Side-chain requirements of a minibinder against an archaeal dihydroneopterin aldolase/epimerase domain-containing protein

The starting design is a 67-residue minibinder that lays two helices against its target, an archaeal dihydroneopterin aldolase/epimerase domain-containing protein. Every structure and binding outcome described here comes from computation, not experiment.

Target sequence: MKWRVGLEAYEVNAVHGYYDREHEAPQPFIFTVWATLAGNGRIEALEETLNYADIQIAIDEVMHNAPQPIRLMEEMAQGIVDRLAEFAAIASLSIRIEKPNAPLPHPGGLPAIEVLWHRD

Starting design: GRERVPYVLRQAEASLEQAEKQFRGEFGRAERSGRPQDRENAEAYARAVIRMTRRILENLEEAIAEQ

On the binder's first helix, Tyr7 and Gln11 meet the target loop around Val15, while Gln18 hydrogen-bonds to the backbone of the adjoining strand. On the second helix, Met52, Arg55 and Asn59 lie along target His64, Asn65 and Pro67. Each trial makes one replacement in the parent, the best design so far.

The first trial, E62F, replaces a second-helix glutamate with no lasting target contact. The predicted effect is negative, and the variant cannot be placed reliably. No lost contact explains this, although an exposed phenyl ring may be unfavorable.

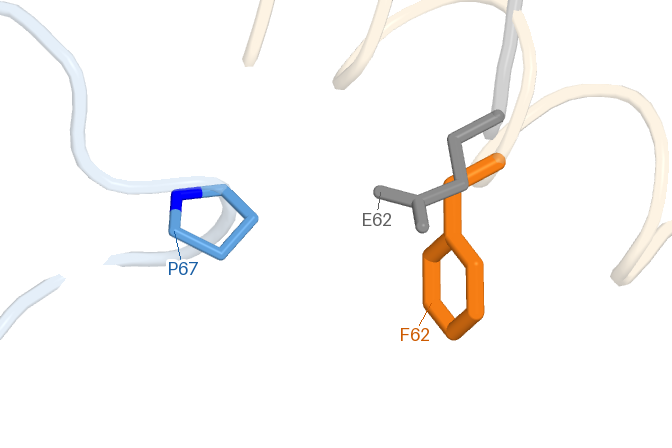
E62F is shown near target Pro67, with the old side chain gray, the new one orange and the target residue blue. The close-ups each come from a single predicted structure, whose polar contacts are dashed; the description keeps to bonds found in a majority of the models.

Q22A shortens a first-helix glutamine that grazes target Tyr10. Predicted binding is essentially unchanged, and the parent stays. Alanine makes no persistent contact, suggesting that the original one contributes little.

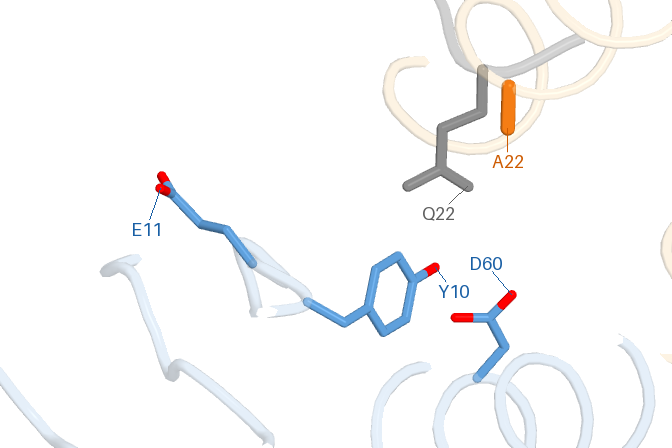
Q22A is shown with target Tyr10, Glu11 and Asp60.

Y7E removes a tyrosine that hydrogen-bonds to the target's Val15 backbone and rests against Val15, Pro67, Gln68 and Pro69. The variant is predicted to bind worse. It has no dependable docked position, probably because a carboxylate cannot stand in for a ring between these loops.

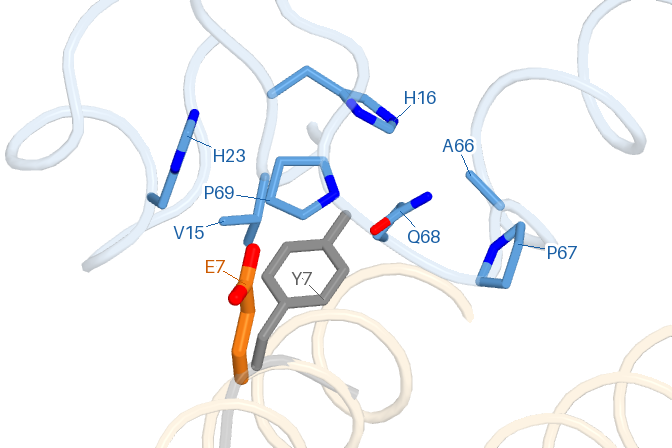
Y7E is laid onto the parent's pose beside target Val15, Pro67, Gln68 and Pro69.

A44K lengthens a second-helix alanine that has no regular partner on the target. The replacement is predicted to boost binding greatly and is carried forward. Lys44 lies against target Asp54 and Ile57 and forms a salt bridge with Asp54, so its long, positively tipped chain appears to suit both. Elsewhere, binder Gln18 trades its hydrogen bond to target Asn13 for one to Tyr10.

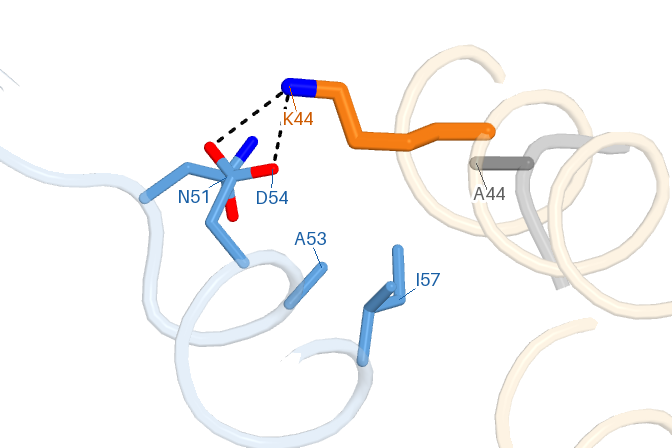
A44K is shown with target Asn51, Ala53, Asp54 and Ile57.

R55K exchanges an arginine that, in this parent, leans on target Asn65. The predicted effect is neutral, so arginine remains. Lysine makes the same contact, and either long cationic side chain seems adequate.

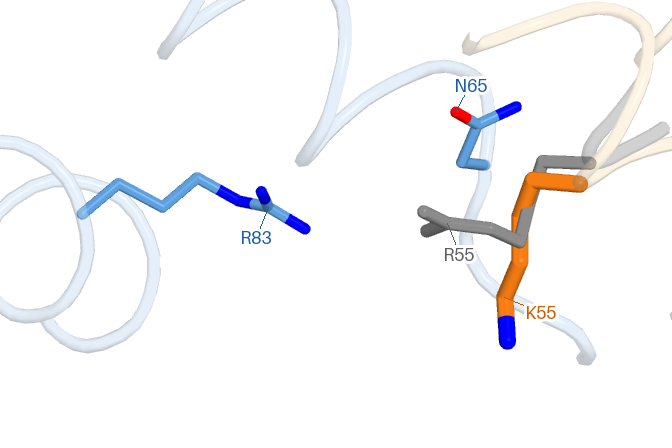
R55K appears beside target Asn65 and Arg83.

R55Q removes the charge from that same neighbor of target Asn65. This is predicted to destabilize the complex severely. Glutamine still touches Asn65, but binder Met52 loses its backbone hydrogen bond to that residue. The missing charge may also matter near target Glu61, the arginine's salt-bridge partner in the starting design.

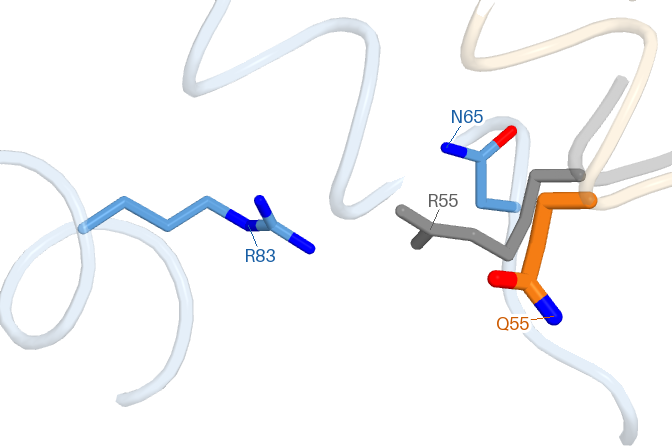
R55Q appears beside target Asn65 and Arg83.

K44I puts a branched hydrocarbon in place of the lysine contacting target Asp54 and Ile57. The variant is predicted to bind far worse. Isoleucine only brushes target Asn51 and Ile57, and binder Tyr45 and Met52 lose contacts with target Asp60. The loss of both charge and reach is the likely cause.

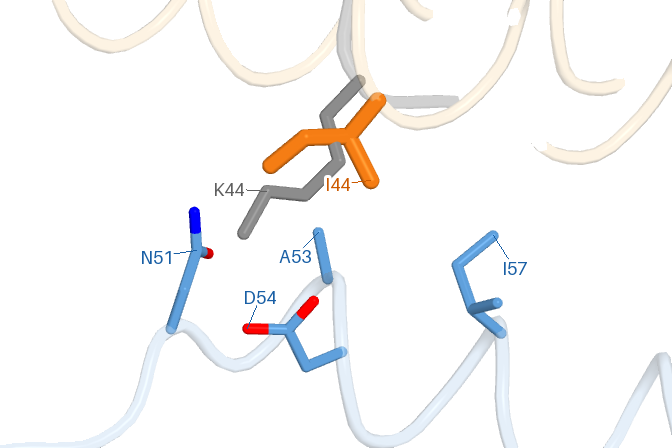
K44I is drawn with target Asn51, Asp54 and Ile57.

Q22Y enlarges the glutamine that now rests on target Tyr10. It is predicted to diminish binding. Tyrosine keeps that contact and adds packing and a hydrogen bond with target Gln56, but binder Tyr45 loses its hydrogen bond to target Asp60. The local gain may not repay that disturbance.

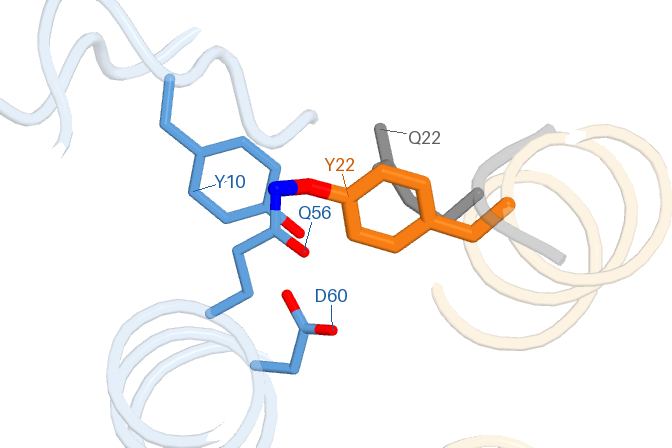
Q22Y is drawn with target Tyr10, Gln56 and Asp60.

K44F substitutes an aromatic ring for the lysine paired with target Asp54. The predicted effect is strongly negative. Phenylalanine reaches target Ile57 but leaves Asp54 behind. Taken with the isoleucine variant, this suggests that nonpolar contact cannot replace the salt bridge.

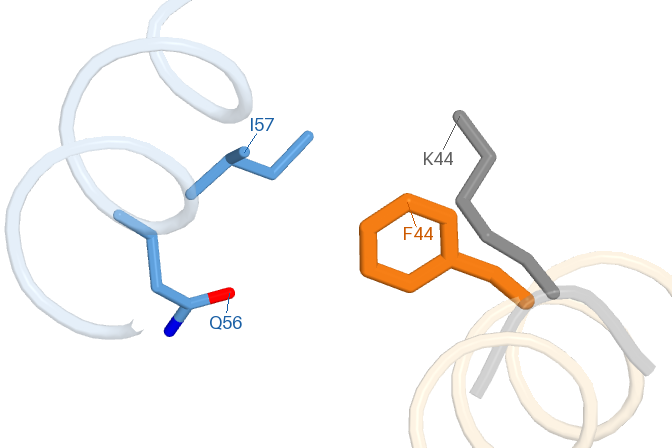
K44F is shown near target Gln56 and Ile57, with the parent laid onto the new pose.

R55Y places a tyrosine where arginine meets target Asn65. The replacement is predicted to diminish binding sharply. That contact survives, but binder Gln11 and Gln18 no longer pack against target His64, and Gln18 loses its bond to target Tyr10. Both neutral replacements thus point to a role for positive charge at position 55.

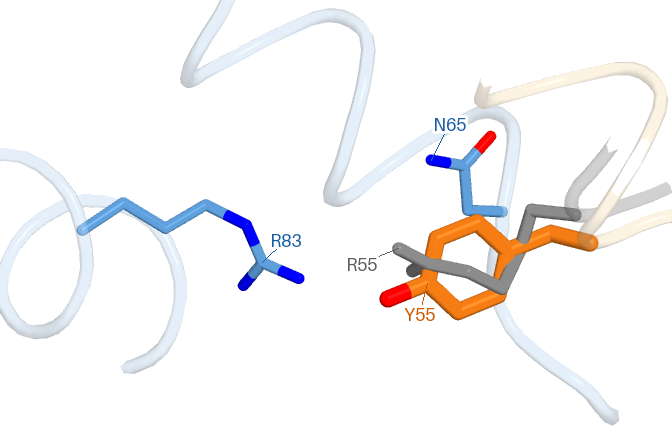
R55Y appears beside target Asn65 and Arg83.

E26Y replaces a first-helix glutamate that only skims target Tyr52 and Gln56. It is predicted to stabilize the complex, and the variant becomes the parent. Tyr26 settles against target Ala53 and Gln56 and hydrogen-bonds to the latter. A broad ring with a polar tip plausibly suits this partly polar helix surface.

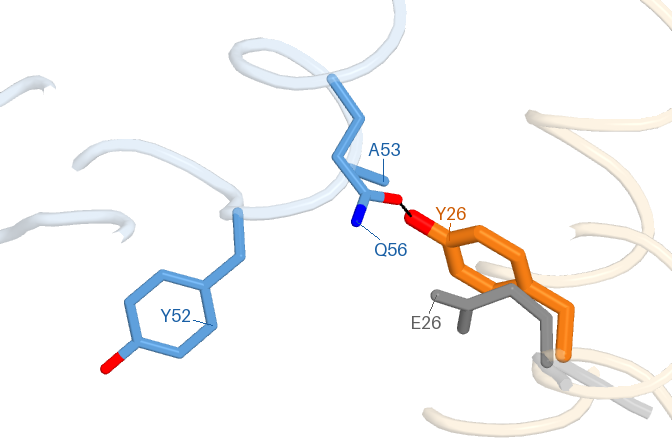
E26Y is shown with target Tyr52, Ala53 and Gln56.

Y26V shrinks the tyrosine lying on target Ala53 and Gln56. This variant is predicted to bind worse. Valine holds no stable contact and is presumably too short to span the gap.

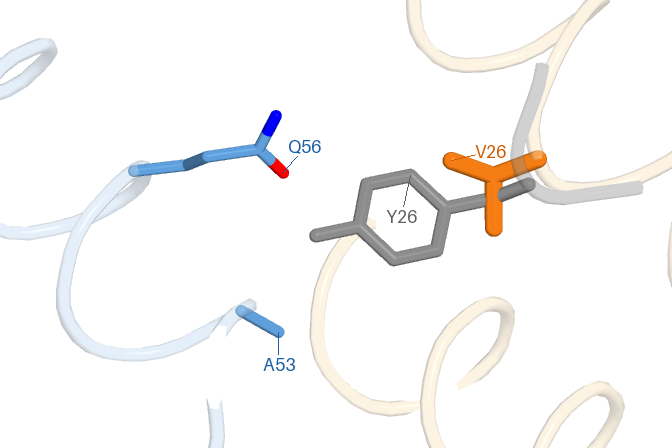
Y26V is shown with target Ala53 and Gln56.

Q18I replaces a glutamine that hydrogen-bonds to target Tyr10 and the Glu11 backbone while touching Val12 and His64. The predicted effect is negative. Isoleucine retains only the His64 contact, and its inability to form side-chain hydrogen bonds probably accounts for the cost.

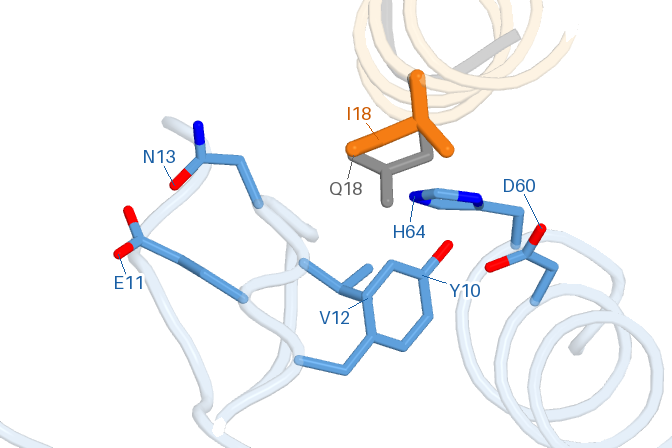
Q18I is drawn with target Tyr10, Glu11, Val12 and His64.

Y7E is tried again in the current parent, where tyrosine bonds to the target's Val15 backbone and contacts Val15, Gln68 and Pro69. It is predicted to destabilize the complex greatly. Glutamate keeps only Pro69, and binder Gln11 loses packing against target Ala14 and His64. The ring therefore seems to seat its neighbor as well as fill its own site.

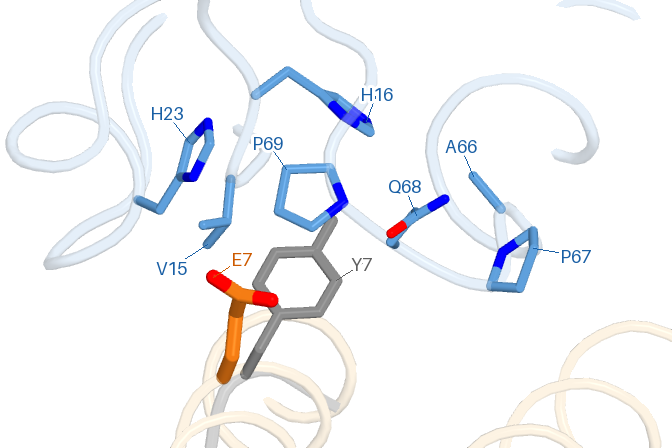
Y7E is drawn with target Val15, Gln68 and Pro69.

Y26R swaps the ring on target Ala53 and Gln56 for a flexible, charged chain. The change is predicted to diminish binding. Arginine preserves the Ala53 contact and the hydrogen bond but no longer packs against Gln56, which suggests that the ring's surface matters beyond the bond alone.

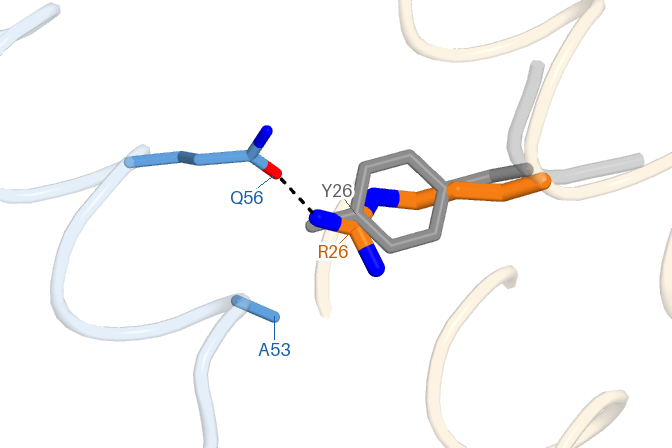
Y26R appears beside target Ala53 and Gln56.

N59M replaces an asparagine that hydrogen-bonds to the target's Asn65 backbone and sits against Pro67. The variant is predicted to bind far worse, and no trustworthy arrangement of the complex emerges. Methionine is longer and lacks the amide, so it probably cannot secure this end of the second helix.

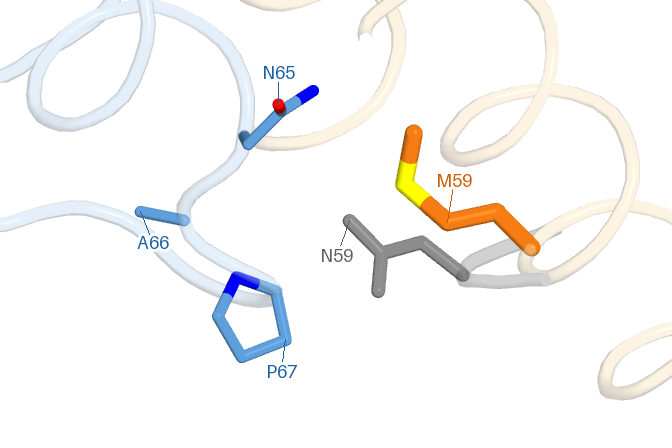
N59M is laid onto the parent's pose near target Asn65, Ala66 and Pro67.

Q18W introduces an indole where glutamine bonds to target Tyr10 and the Glu11 backbone. The predicted effect is strongly negative. Tryptophan keeps the Tyr10 bond and touches target Glu11, Val12 and His64, but the backbone bond disappears and binder Gln11 loses its packing on His64. Both replacements at position 18 forfeit that bond, and bulk may add to the penalty here.

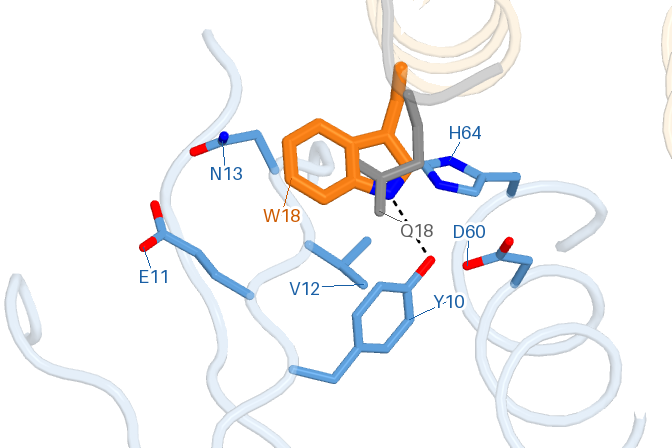
Q18W is drawn with target Tyr10, Glu11, Val12 and His64.

F23L alters a first-helix phenylalanine with no sustained target contact. It is predicted to boost binding and is kept. Leucine does not engage the target either, so contacts leave the gain unexplained, though packing within the binder may be involved.

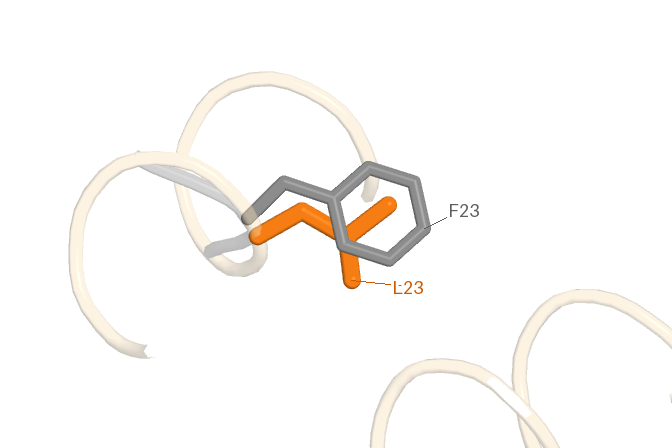
F23L is shown with no target residue close enough to be drawn.

The best design in the series combines A44K, E26Y and F23L. Its interface is modelled with confidence, and it is predicted to bind far better than the starting design.

Final design: GRERVPYVLRQAEASLEQAEKQLRGYFGRAERSGRPQDRENAEKYARAVIRMTRRILENLEEAIAEQ

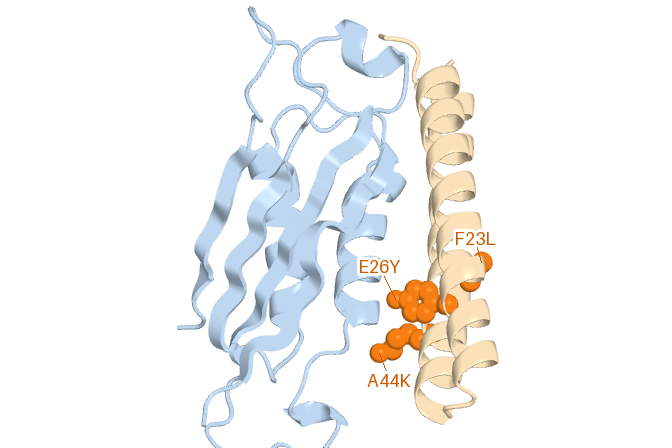
The final complex is shown with the target pale blue, the binder pale orange and the side chains that differ from the start as orange spheres.

The predictions favor a binder whose first helix offers tyrosine at position 7 for the target's Val15 and Pro69 loops, glutamine at 18 for the strand backbone, and tyrosine at 26 for target Ala53 and Gln56. On the second helix, they favor lysine at 44 opposite target Asp54, arginine or lysine at 55, and asparagine at 59 for the target's Asn65 backbone. Binder Gln11 and Met52 also sit deep in the interface but are untested. Away from the contacts, leucine is preferred to phenylalanine at 23. The changes to avoid are removing the charge at 44 or 55, giving up either tyrosine ring, exchanging the amides at 18 or 59 for hydrophobic groups, and adding aromatic bulk at 22 or 62.